Biochemist: The target is aspartate 1-decarboxylase from Hyphomicrobiales, with this sequence: MRKVVAAKLHGITVTDADLNYHGSITLDPDHCDEVGIFPLEFVDIWNKASGARISTYVIYGERGSRCCVLNGAAARTCQVGDEIIVCSSAYIDKEQIAEIKPRVLTFNPDNSVRDRMFYDATLQEDETATFALREGSPAGRSPPQPEPLADDSESGIDGGIPPGNKPPRNSVQ

The starting minibinder is: QEIYFDLDAALSLPPEERRAVLRKMLENFERIGEGADDLRLRYEGEFYDAAEGREILRRRLAEQ

Predicted complex (target, then binder):
């Protein structure tokens, strides 16, 4: 198996740094949904402003907040306003290289999405590879669409038995 | 959580950028302070603890 890029947030701006929380990075689920980063997944982070390299796991912040928070010891190596690169990884067999098509987002200074791109790699018959950076989303795949305010404020007044169909969950993702 | 500063990468920068990055790196290293931090410096392919890393950084910055 080979370690490859699975998703990338390129040039996202640090919005806060919280030394007194467990070591992690807090990200906006909207951004994570667009590139396929899941909670508890490990990511590699490069802070171009400070020279720091960090490996830590993702937790979800408030959806739509555009947050990017370095928690724990990572807060010592990042300041609010720093631009960082967040890269998730996958382990694949070589033959899967054409399927992965990692999504990449770039950002404006307010952490709105500027560009949507993906890496397009293939393996040729002679075992050589091709590579291109392409605009938009991979063919035949759409980013997950958020539900309209997906369950965010359904107050589960019925705090009793969840019937397994849609009750409140405070999805801390 | 794993964290380190990559001085080898910083020293590969063009001269006009190198001094600024090294200074920022040292400022961050000193802001964290001394003690049992997990912070490491990568230099010449090896990892150094916070105390040794700060001394290496000070030396290399002075050479710029």

Structural biologist: All structures and binding effects here are computational predictions, with no experimental measurements behind them.

Biochemist: What do the binder mutations Tyr4Trp, in the first strand, and Leu39Tyr, in a loop, do together?

Structural biologist: They are predicted to be neutral. Both add aromatic bulk, but neither design docks convincingly enough to compare contacts. The starting design remains the parent, the best so far, from which each variant is made.

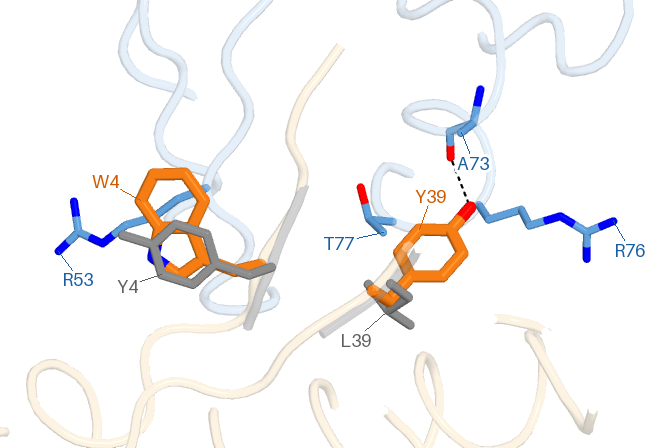
Tyr4Trp and Leu39Tyr are shown with old side chains in gray, new ones in orange, and target Arg53, Ala73, Arg76 and Thr77 in blue. The close-ups each come from a single predicted structure, whose polar contacts are dashed; the text goes by what most predictions agree on, which may be fewer bonds.

Biochemist: What about Glu2Asn and Phe5Glu in the first strand, with Met25Asp in the second helix?

Structural biologist: Predicted binding is weaker. Two hydrophobic side chains become acids, which might cost packing, but there is no reliable pose to confirm that.

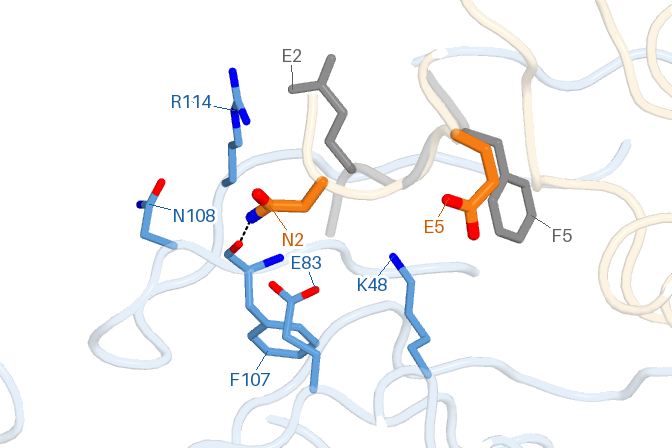
Glu2Asn and Phe5Glu appear with target Lys48, Glu83 and Phe107, the parent overlaid on the variant's pose.

Biochemist: And Arg31Val, in the second helix?

Structural biologist: It is predicted to be deleterious. Valine suits helices less well than arginine, though with the docking still uncertain, no contact explains the result.

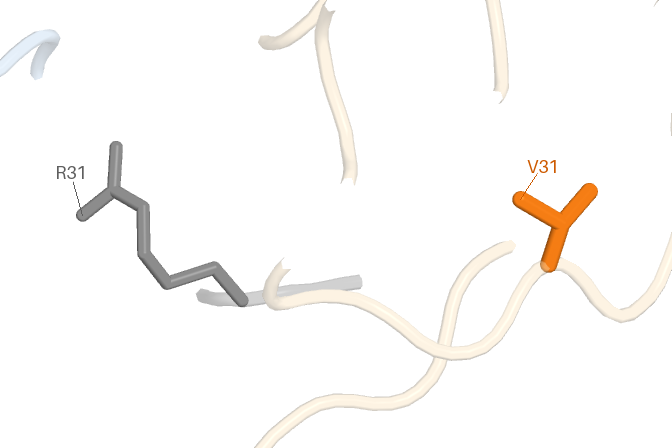
Arg31Val is shown with the parent overlaid on the variant's pose and no target residue near enough to draw.

Biochemist: How do Tyr4Glu and Phe5Val fare in the first strand?

Structural biologist: They weaken predicted binding, so the parent stands. Removing two neighboring rings may sacrifice packing surface, but again neither design has a dependable pose.

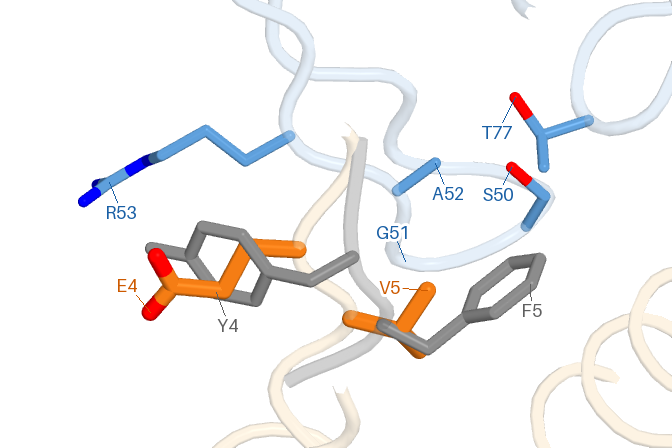
Tyr4Glu and Phe5Val are drawn with target Ser50, Gly51, Ala52, Arg53 and Thr77.

Biochemist: What does Lys24Arg do in the second helix?

Structural biologist: Predicted binding is much stronger, and this variant becomes the parent. The binder now adopts a well-defined pose, with Arg24 lying against target Ala49, Ser50 and Gln79 and forming a salt bridge to target Asp82. Since the charge is unchanged, the gain probably comes from arginine's longer reach and flat guanidinium group, which can rest on these loops while pairing with the carboxylate.

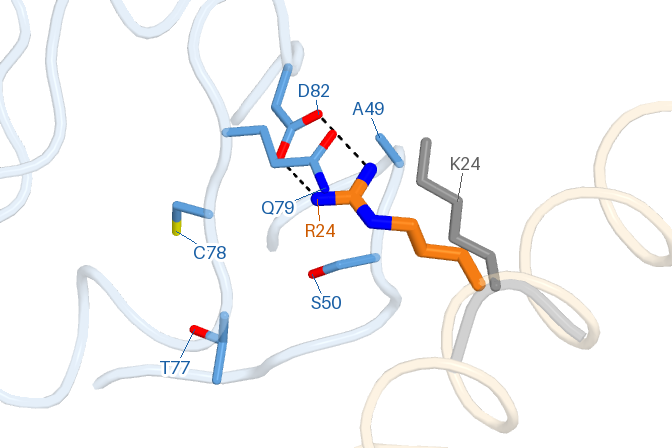
Lys24Arg is shown with target Ala49, Ser50, Gln79 and Asp82.

Biochemist: What about Gln1Ile at the N-terminus, with Arg24Asn and Met25Asn in the second helix?

Structural biologist: That is predicted to be strongly deleterious, and the pose becomes uncertain again. In the parent, Gln1 nestles against target Gly23, Thr56 and Ala74, hydrogen bonding to Thr56 and the backbone of Asn71, Ala73 and Ala74. An isoleucine side chain cannot form such bonds. Asparagine cannot replace the Arg24 salt bridge either, and the Met25 side chain that touches target Gly51 is gone. Any of these could contribute.

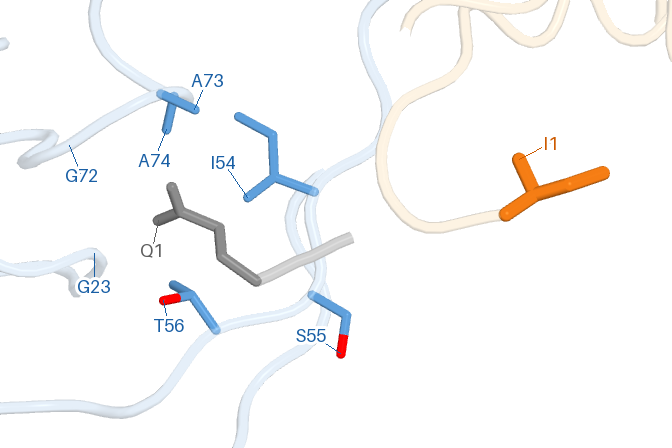
Gln1Ile appears with target Gly23, Thr56, Ala73 and Ala74, the variant overlaid on the parent's pose.

Biochemist: And Ile3Val with Phe5Leu, in the first strand?

Structural biologist: The pair is predicted to be beneficial and is carried forward. Val3 keeps isoleucine's contacts with target Ile54, Ala73 and Ala74 and adds Thr77. Leu5 gives up the ring's contacts with target Ser50 and Gly51 but retains Ala52 and Thr77, and binder Leu39 now reaches Thr77 too. Smaller hydrophobic side chains may let the surfaces fit more closely, though neither mutation can be credited alone.

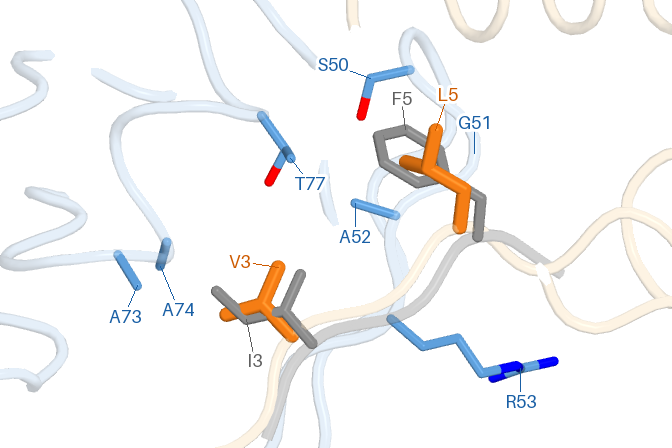
Ile3Val and Phe5Leu are drawn with target Ala52, Ala73, Ala74 and Thr77.

Biochemist: What happens with Ser12Gln in the first helix and Glu34Asp in a loop?

Structural biologist: Predicted binding is stronger, and both join the parent. Neither position touches the target consistently, before or after. Elsewhere, binder Asn28 gains a hydrogen bond to the backbone of target Arg76, so the effect may be indirect.

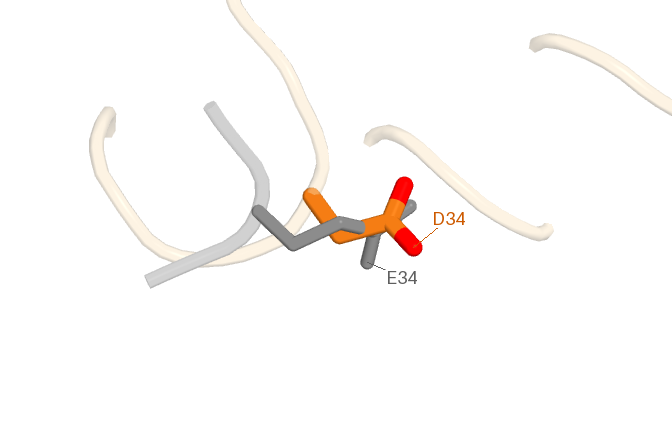
Glu34Asp is shown with no target residue close enough to draw.

Biochemist: How about Gln1Phe at the N-terminus with the loop mutation Leu39Gly?

Structural biologist: Predicted binding is far weaker. Phe1 still touches target Gly23 and Thr56 but loses Ala74 and all of glutamine's hydrogen bonds. Gly39 has no side chain to meet target Thr77, binder Leu5 and Asn28 also lose that residue, and Asn28 no longer bonds to target Arg76. Both the polar anchor and the packing around Thr77 suffer, so the cause may be shared.

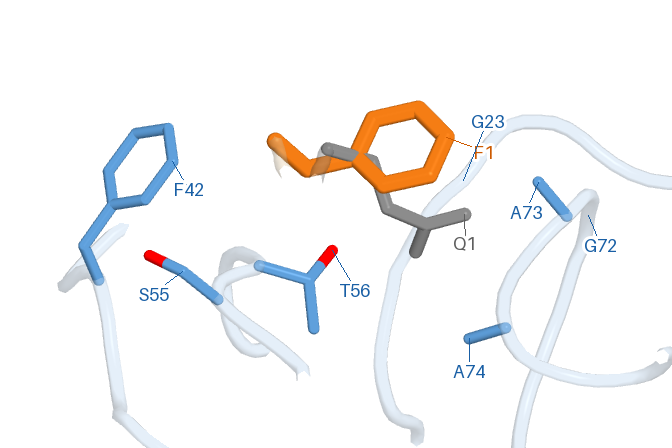
Gln1Phe appears with target Gly23, Thr56, Ala73 and Ala74.

Biochemist: What about Ala10Glu in the first helix, Ile32Met in the second, and Asp37Ser in a loop?

Structural biologist: Together they are predicted to be strongly deleterious. Glu10 makes new contacts with target Trp46 and Gly51, including a hydrogen bond to Trp46, and Met32 rests against target Arg76, which isoleucine only grazes. However, Ser37 loses aspartate's packing and salt bridge with Arg76, and binder Asn28 loses its bond to that residue's backbone. Those polar losses plausibly outweigh the added contacts.

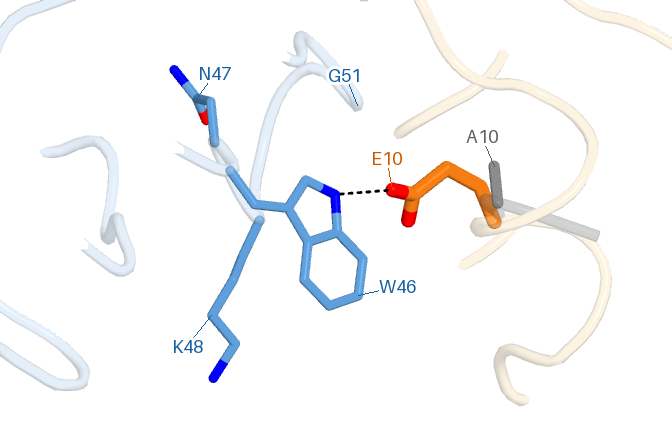
Ala10Glu is drawn with target Trp46, Asn47, Lys48 and Gly51.

Biochemist: And Ile32Leu alone, in the second helix?

Structural biologist: It is predicted to be neutral, leaving the parent unchanged. Leucine turns a glancing touch on target Arg76 into fuller packing, but that apparently adds little.

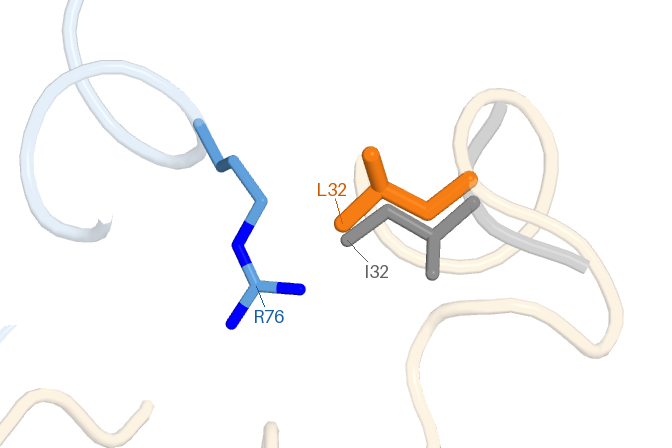
Ile32Leu is shown beside target Arg76.

Biochemist: What if Ile32Leu comes with Ala20Arg and Leu22Met in the same helix?

Structural biologist: That combination is predicted to be beneficial and becomes the parent. Leu32 again lies against target Arg76, while positions 20 and 22 have no persistent target contact in either design. Because Ile32Leu alone is neutral, one or both of its companions seem to matter, although the contacts do not reveal how.

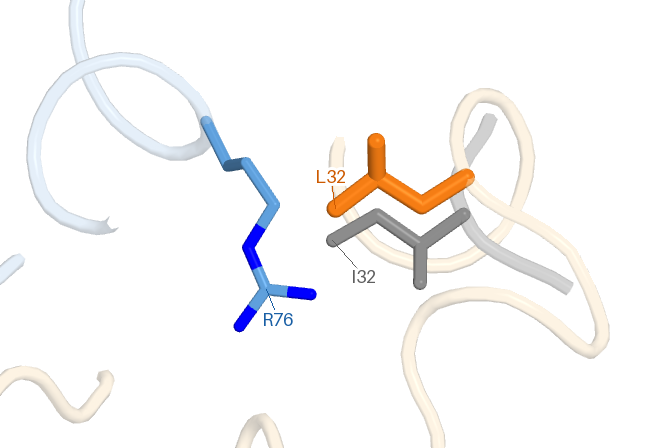
Ile32Leu appears with target Arg76, the parent overlaid on the variant's pose.

Biochemist: What does Leu5Tyr do in the first strand?

Structural biologist: It weakens predicted binding. Tyrosine keeps target Ala52 and Thr77 and adds Ser50 and Gly51, the same set phenylalanine touches, while binder Arg31 loses a hydrogen bond to the backbone of target Arg76. A ring here may nudge the second helix out of place, which would fit the earlier gain when Phe5Leu accompanies Ile3Val.

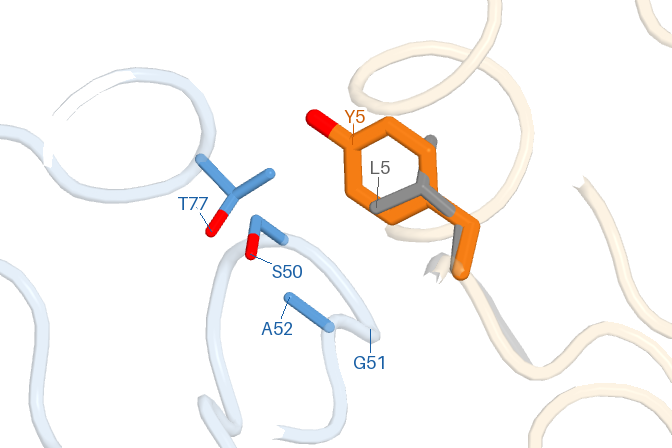
Leu5Tyr is drawn with target Ser50, Gly51, Ala52 and Thr77.

Biochemist: How about Gln1His, Glu2His and Val3Asp, at the start of the chain?

Structural biologist: Predicted binding is much weaker. His1 trades glutamine's hydrogen bond network for contact with target Phe42. His2 loses the backbone pairing with target Ser55 and merely brushes Arg53. Asp3 keeps target Ile54 but loses Ala73, Ala74 and Thr77, a largely nonpolar patch where a charge is probably unwelcome. The binder seems to shift: its Asp6 now meets target Trp46 and its Leu39 meets target Arg76, while its Asn28 loses the bond to Arg76.

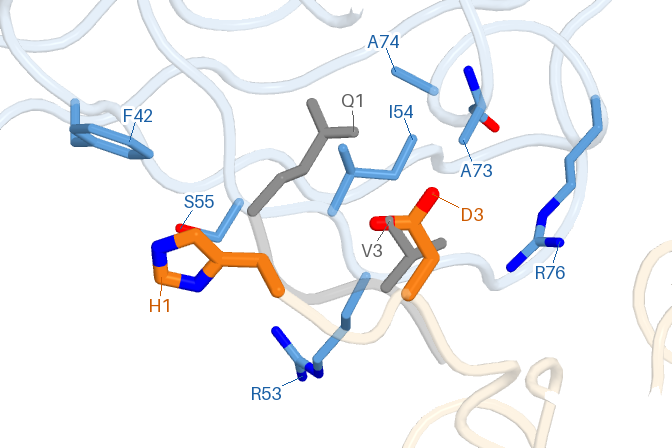
Gln1His and Val3Asp appear with target Phe42, Ile54, Ser55 and Ala74, the parent overlaid on the variant's pose.

Biochemist: And Leu5Ala in the first strand, with Leu39Val and Gly45Lys in loops?

Structural biologist: They are predicted to be strongly deleterious, with no reliable docking. In the parent, both leucines touch target Thr77, and Leu5 also meets target Ala52, so shortening them may hollow out the interface. Binder Gly45 makes no lasting target contact, but replacing it could strain its loop.

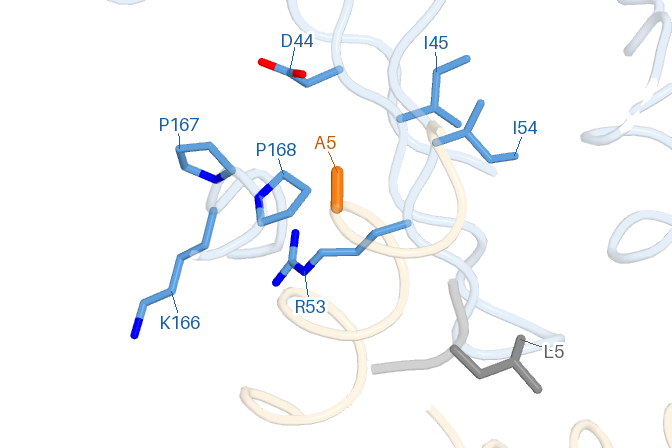
Leu5Ala is shown with target Asp44, Ile45, Arg53 and Ile54, the variant overlaid on the parent's pose.

Biochemist: What about Tyr4Asp in the first strand with Ala9Tyr in the first helix?

Structural biologist: Predicted binding is far weaker. Asp4 keeps the backbone hydrogen bond to target Arg53 but loses the ring's packing there, without gaining a salt bridge. Tyr9 exchanges alanine's contact with target Trp46 for Lys48 and Gly51, hydrogen bonding to the Lys48 backbone. Binder Val21 gains target Ala49 and Ser50, and the backbone of binder Arg31 bonds to target Arg76. However, binder Met25 loses Gly51, Asn28 its bond to Arg76, and Leu32 its packing there. The bulkier Tyr9 may displace the binder, but its effect cannot be separated from that of Asp4.

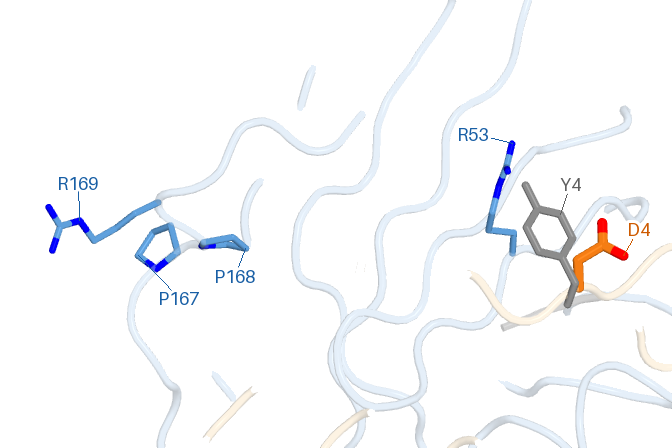
Tyr4Asp is drawn with target Arg53, Pro167, Pro168 and Arg169.

Biochemist: Which design comes out best overall?

Structural biologist: The one carrying Ile3Val, Phe5Leu, Ser12Gln, Ala20Arg, Leu22Met, Lys24Arg, Ile32Leu and Glu34Asp. Its predicted binding is much stronger than the starting design's, and its interface is modelled with confidence.

Its sequence is: QEVYLDLDAALQLPPEERRRVMRRMLENFERLGDGADDLRLRYEGEFYDAAEGREILRRRLAEQ

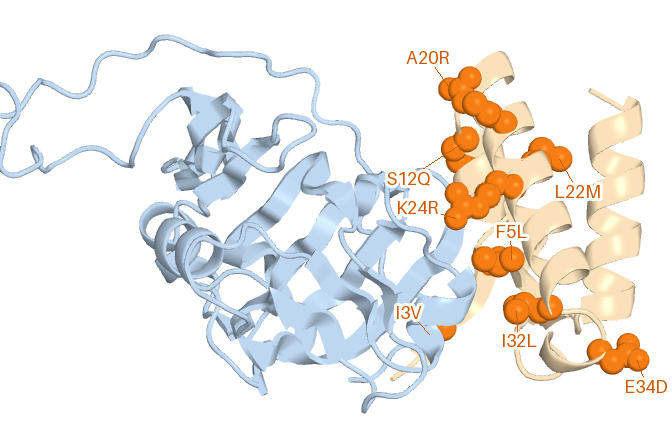
The whole final complex shows the target in pale blue, the binder in pale orange, and side chains that differ from the start as orange spheres.

Biochemist: So what does this target want from a binder?

Structural biologist: The predictions favor a strand that pairs with the target's own, joining the backbones of binder Glu2, Tyr4 and Asp6 to target Ser55, Arg53 and Gly51. Along that stretch, they favor a hydrogen-bonding glutamine at position 1, medium-sized aliphatic residues at 3 and 5, and a ring at 4 against target Arg53, which also forms a salt bridge with binder Asp6.

The clearest single preference is arginine at binder position 24, paired with target Asp82. Target Arg76 and Thr77 form another focus: binder Asn28 and Arg31 hydrogen bond to the Arg76 backbone, binder Asp38 pairs with its charge, and binder Val3, Leu5 and Leu39 surround Thr77.

The predictions disfavor tyrosine at position 5. From combined mutations, and so less certainly, they also argue against replacing Gln1, putting acids at positions 3 to 5, shortening Leu5 or Leu39, or removing acidic residues near target Arg76. They favor preserving the hydrogen bonds and salt bridges over adding contacts at their expense.